# A nanobody against a Lactobacillales dithiol-disulfide isomerase

An aspartate projects from a helix of this Lactobacillales dithiol-disulfide isomerase, placing a negative charge beside a patch of leucine, valine and alanine. Glutamates border the patch, and a nearby loop adds a histidine and a proline. All structures and binding effects described here come from a prediction model, not from laboratory tests.

Target sequence: MLETHYYFTPILDHLEPFDHNDWHLYPIVTLPAAKQLRDAEDLPKNIVSLNACYDRLRKVSLDYLTVNLYGRKQGRAFLLLLQDVLEETTILDYTVQVRQQILKEIGVSTLNFMEYRSFAKRHLALMLKDFRKNDFQASPASLIMTNEECLKIEDCPHALLQQYLEQIEKTA

Starting nanobody: QLQLVESGGGLVQAGGSMRLSCAASGSISDYPMGWHRQAPGKQRELVAAIRFSYAVYDDSVKGRFTISRDNTKNTVYLQMNSLKVEDTAVYYCARSPGLRREPDYWGQGTQVTVSS

Numbering is sequential along each chain and follows no antibody scheme. Each design makes swaps in the template, the best nanobody so far.

At the start, the binder's CDR2 lies along the helical patch, where its Arg51 forms a salt bridge with that aspartate, Asp84. In CDR1, Tyr31 rests on target Pro17. In CDR3, Leu99 meets target Asp84, while Arg100 and Arg101 pair with target Glu88 and Glu87, respectively.

## CDR2 and the helical patch

With F52Y, the modelled interface improves. Binder Phe52 rests against target Ala77 alone, whereas tyrosine also reaches Leu81 and Ile106. The hydroxyl-bearing ring probably fills this nonpolar corner more fully. This design becomes the template.

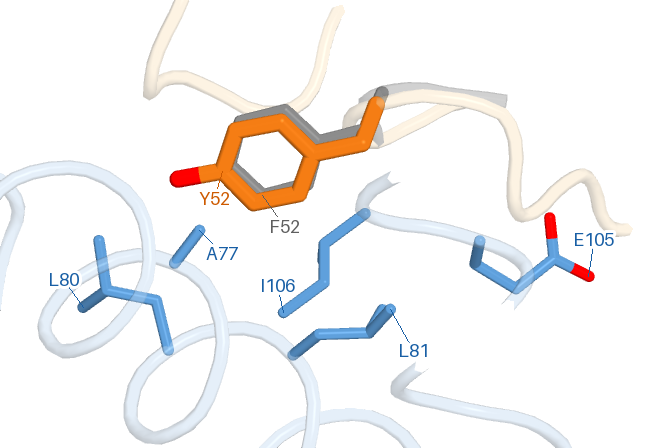
F52Y beside target Ala77, Leu81 and Ile106, with the old side chain gray, the new one orange and target residues blue. In every panel, a dashed line is a polar contact in that particular model; the text follows the consensus of the predictions, so the two can differ.

Y52H scores below the template. Histidine only grazes target Ala77, Glu105 and Ile106, and binder Ser53 and Tyr54 each lose part of their hold on Glu105. A smaller, more polar ring seems a poorer match for the corner, so Tyr52 stays.

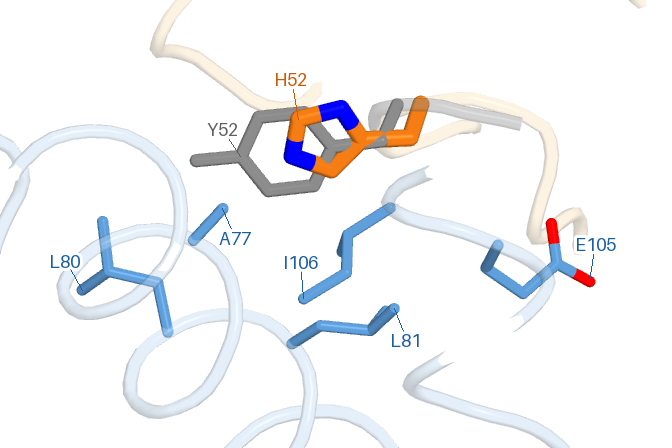
Y52H with target Ala77, Leu81, Glu105 and Ile106.

S53R leaves predicted binding about the same. Binder Ser53 hydrogen-bonds to both the side chain and backbone of target Glu105; arginine lies against that residue and bonds backbone to backbone. Elsewhere, binder Arg101 gains a salt bridge to target Glu16, while Arg51 loses its hydrogen bond to the backbone of target Leu80. Gains and losses may cancel, and the template keeps serine.

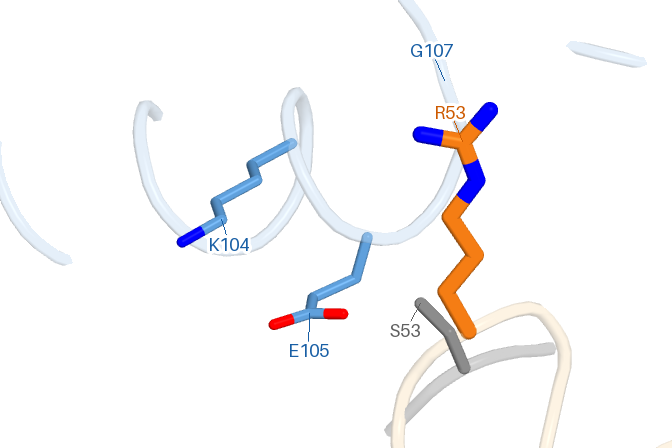
S53R with target Lys104, Glu105 and Gly107.

## Around target Pro17 and Asp84

Y31T is predicted to weaken binding. The binder's tyrosine lies against target Pro17, but the short threonine hardly reaches it, and the hydrogen bonds from binder Arg51 to target Leu80 and from binder Leu99 to target Asp84 disappear. Aromatic rings stack well on proline, and a new contact between binder Tyr54 and Asp84 apparently cannot compensate. Tyr31 stays.

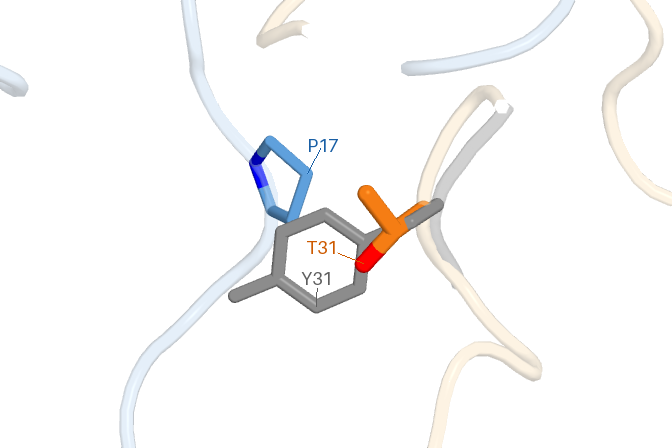
Y31T beside target Pro17.

Together, R51K and R100K come out far behind in the prediction. In the template, binder Arg51 touches target Leu80 and Leu81 and pairs with Asp84, while binder Arg100 pairs with target Glu88. The lysines preserve both charges, yet the model cannot place this nanobody reliably. Neither swap is kept, and this design alone cannot separate their effects.

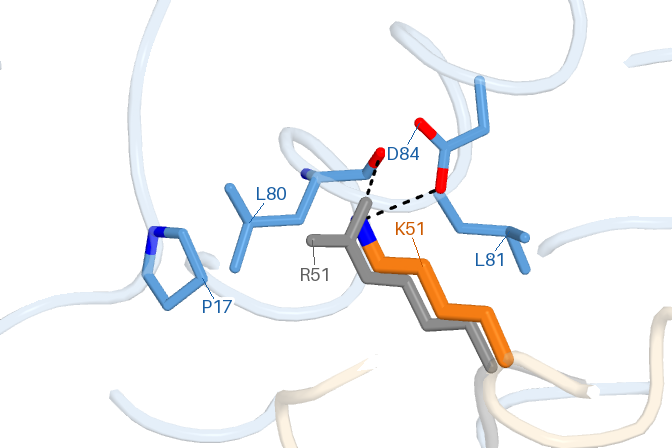
R51K with target Pro17, Leu80, Leu81 and Asp84.

The design combining Y31A, Y52Q and R101Y is much less likely to bind, by the model. It removes the binder's rings from target Pro17 and the Ala77 corner, and replaces the arginine that hydrogen-bonds to target His14 in the template. No dependable binding geometry emerges, so lost aromatic packing is only a plausible cause. The template stands.

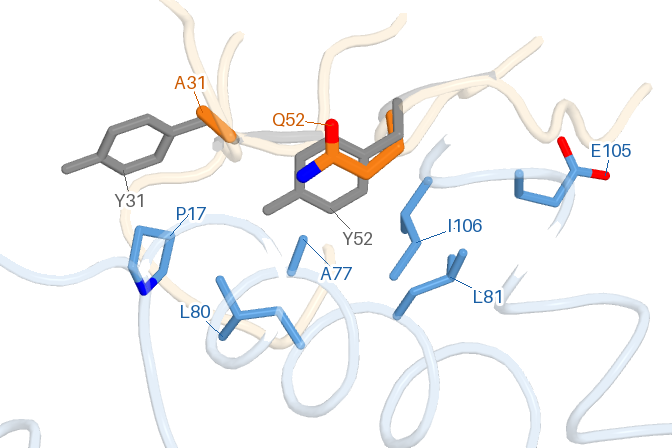
Y52Q and Y31A laid onto the template's pose, near target Pro17, Ala77, Leu81 and Ile106.

R51K alone scores far below the template, with no settled position on the target. This swap is therefore enough for a large loss even with binder Arg100 intact. Arginine's broad guanidinium group can share hydrogen bonds with target Asp84 while lying against the neighboring leucines, which lysine's compact amine probably cannot reproduce. Arg51 stays.

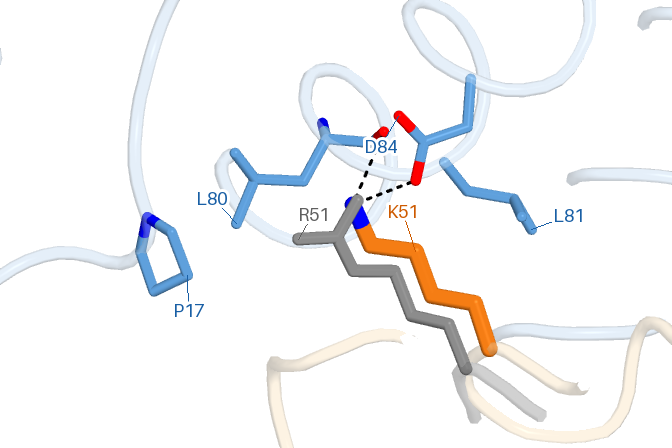
R51K among target Pro17, Leu80, Leu81 and Asp84.

With D30Y, the modelled interface deteriorates sharply. Binder Asp30 only brushes target Pro17 and Leu80, and the tyrosine variant has no reliable placement, so the contacts do not explain the loss. Added bulk or the missing negative charge could be responsible. The swap is dropped.

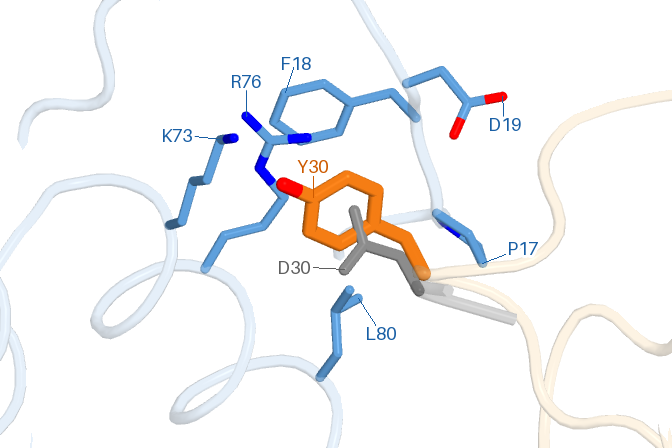
D30Y with target Pro17, Lys73, Arg76 and Leu80.

R51M, L99W and R101H together are predicted to weaken binding greatly, and are set aside. Methionine cannot form the salt bridge to target Asp84, tryptophan may crowd the same residue, and histidine shortens the side chain that reaches target His14. These remain inferences, because the model finds no convincing complex.

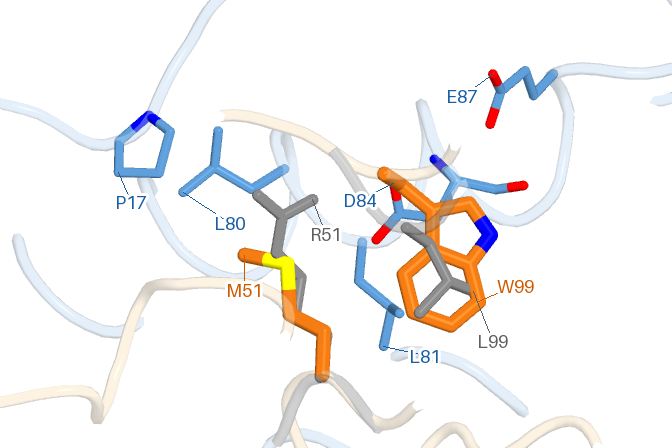
R51M and L99W laid onto the template's pose, near target Leu80, Asp84 and Glu87.

Pairing R51Y with S53G puts the design far behind in the prediction, without a trustworthy docking position. Tyrosine offers no charge to target Asp84, and glycine lacks the hydroxyl that serine presents to target Glu105. The result fits a need for binder Arg51 without isolating it, and the template is unchanged.

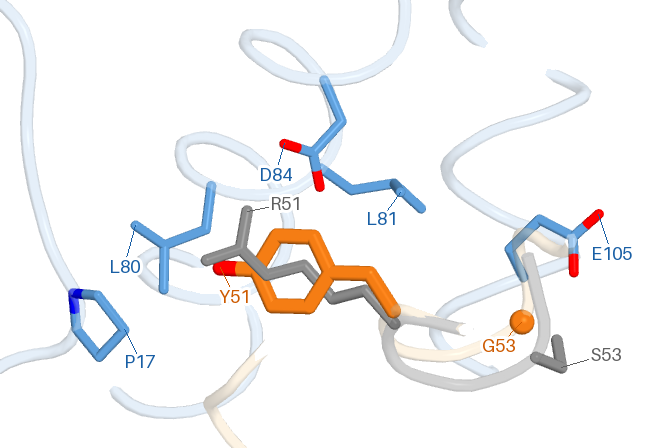
R51Y and S53G laid onto the template's pose, near target Leu80, Asp84 and Glu105.

A design with Y31F, R51K and L99N scores far below the template and is not kept. Phenylalanine retains a ring for target Pro17, while asparagine puts a polar group where leucine lay against target Asp84. The model cannot settle on an arrangement, but R51K alone has that effect, so little follows about the other two swaps.

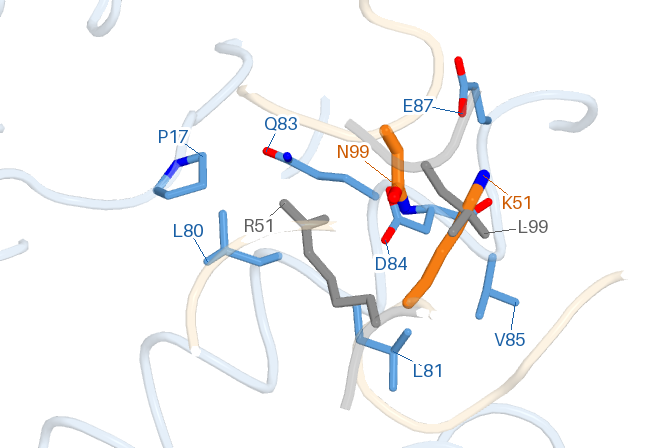
R51K and L99N laid onto the template's pose, near target Leu80, Asp84 and Glu87.

## CDR3 and the acidic helix

With Y54N, P97S and R101H, the modelled interface deteriorates. Binder Asn54 keeps the backbone hydrogen bond to target Glu105 but gives up tyrosine's packing against Leu81, Val85 and Glu105. Binder Ser97, like the proline, only skims the target's loop, and binder His101 trades target His14 for Glu87. Uncovering the nonpolar patch is a likely cost, though no swap is isolated. None is carried forward.

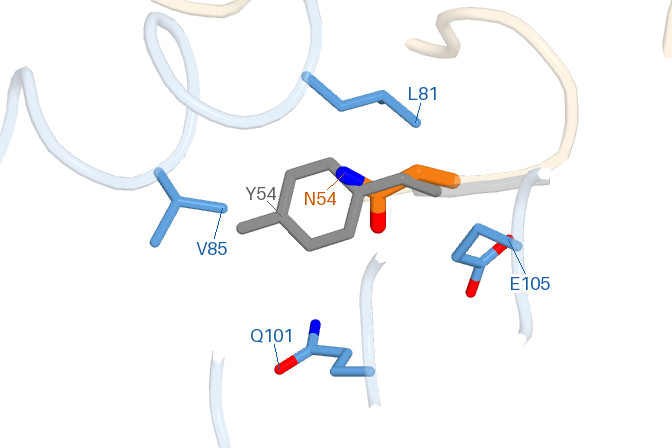
Y54N with target Leu81, Val85, Gln101 and Glu105.

L99R makes the nanobody less likely to bind, by the model. Binder Leu99 lies against target Asp84 and hydrogen-bonds to it through the backbone; arginine gives up both for a salt bridge to target Glu105. Binder Arg51 also loses packing against target Leu80 and Asp84. The new charge pair seems to come at the expense of the central fit, and Leu99 stays.

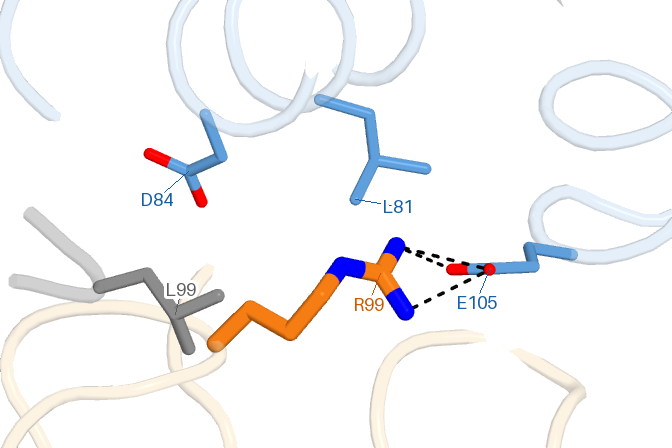
L99R with target Leu81, Asp84 and Glu105.

L99Y comes out far behind in the prediction and is dropped. There is no credible complex to inspect, but a rigid ring may not fit where leucine nestles against target Asp84.

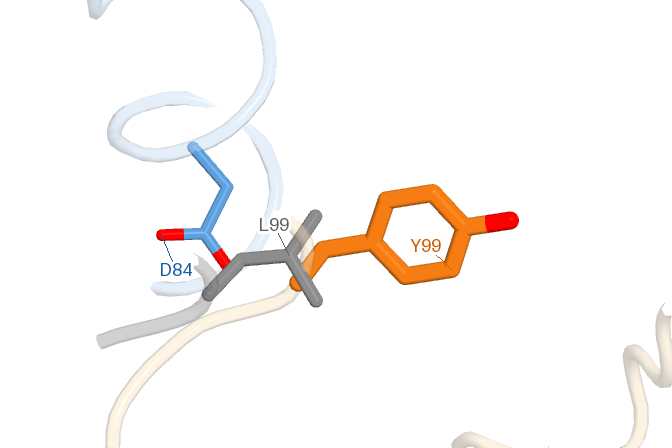
L99Y beside target Asp84.

## CDR1 and the rim at target Glu105

Together, S29D and S53G are predicted to strengthen binding. Binder Ser29 has no steady partner, whereas Asp29 forms a salt bridge with target Lys73. Binder Gly53 holds target Glu105 through the backbone alone. As with S53R, binder Arg101 gains target Glu16 and binder Arg51 loses its hydrogen bond to target Leu80. The added charge pairing may account for the gain, but neither swap is tested alone. This design becomes the template.

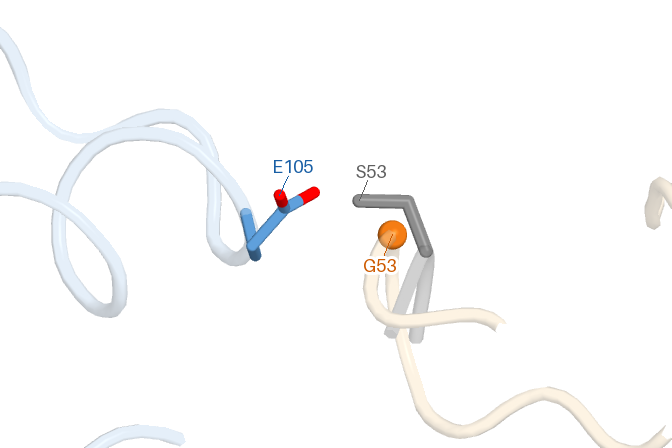
S53G beside target Glu105.

The combination of P32M, G53R and R101S scores above that template and replaces it. Binder Met32 lies against target Asp84, which proline scarcely reached. Binder Arg53 keeps the backbone bond to target Glu105, rests along that residue and adds a hydrogen bond to the backbone of Lys104. Binder Ser101 gives up the salt bridge to target Glu16 and only brushes His14.

The surrounding contacts shift too. Binder Tyr54 gains packing against target Asp84 as Arg51 loses it, and binder Tyr52 leaves target Leu81. Binder Arg100 exchanges its salt bridge with target Glu88 for a backbone hydrogen bond to Glu87. This comparison credits only the swaps as a group.

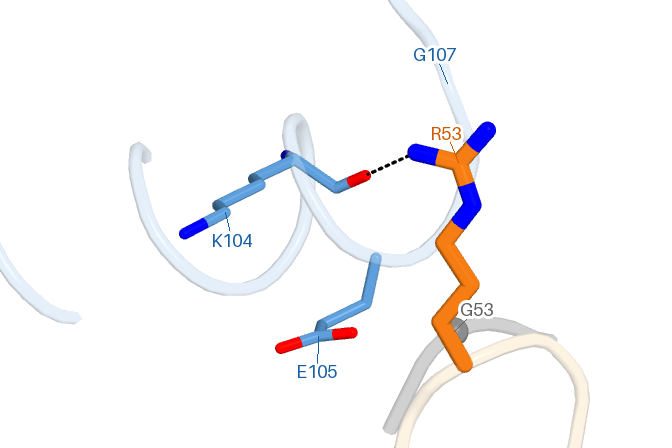
G53R with target Lys104, Glu105 and Gly107.

With R53G, which leaves binder Met32 and Ser101 in place, the modelled interface deteriorates greatly. Glycine loses the bonds to target Lys104 and Glu105 and makes only glancing contact. Binder Tyr54 slips off Glu105 and binder Arg100 loses its bond to target Glu87, although binder Pro97 now meets target Glu16. Arg53 therefore matters in this template, perhaps by securing the end of the target's helix, and it stays. Since S53R made little difference earlier, its value probably depends on the surrounding residues.

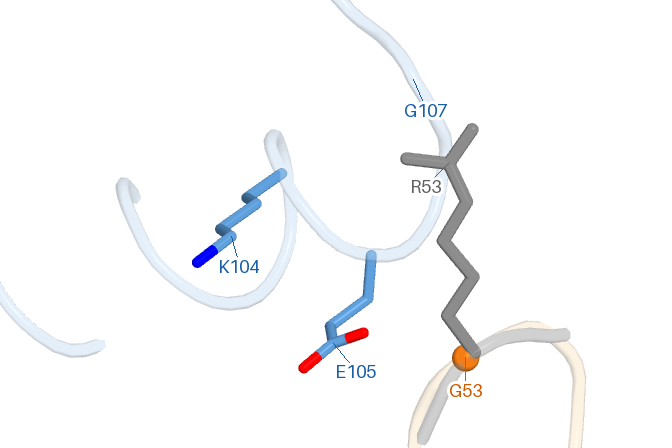
R53G with target Lys104, Glu105 and Gly107.

## The whole interface

The best design carries S29D, P32M, F52Y, S53R and R101S. It comes out far ahead of the start in the prediction, and the model has moderate confidence in its interface.

Its sequence: QLQLVESGGGLVQAGGSMRLSCAASGSIDDYMMGWHRQAPGKQRELVAAIRYRYAVYDDSVKGRFTISRDNTKNTVYLQMNSLKVEDTAVYYCARSPGLRSEPDYWGQGTQVTVSS

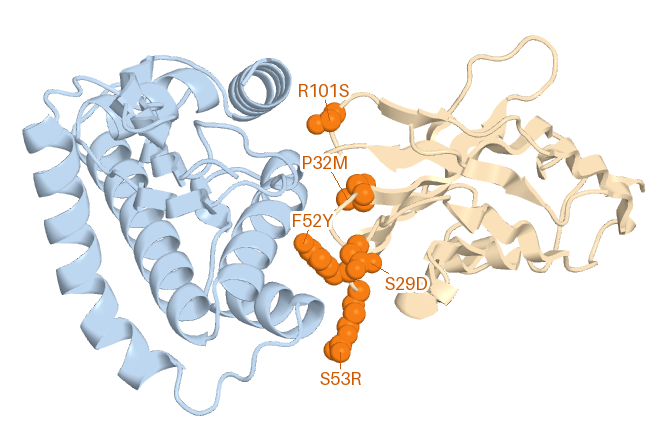
The final complex, with the target pale blue, the binder pale orange and side chains that differ from the start as orange spheres.

The predictions favor a binder centered on target Asp84, with arginine at position 51 for the salt bridge and leucine at 99 fitting alongside. Around that center they favor aromatic packing: binder Tyr31 on target Pro17, binder Tyr52 by target Ala77 and, on less direct evidence, binder Tyr54 over target Leu81 and Val85. In the best design, the rim at target Lys104 and Glu105 strongly prefers arginine to glycine at binder position 53. Binder Asp29, Met32 and Ser101 belong to favorable combinations, but their individual worth is unknown.

The predictions argue against replacing binder Arg51, even with lysine, and against smaller polar residues at 31 and 52, tyrosine at 30, or tyrosine or arginine at 99. Although the site is acidic, extra positive charge appears useful only where it preserves the close fit around target Asp84.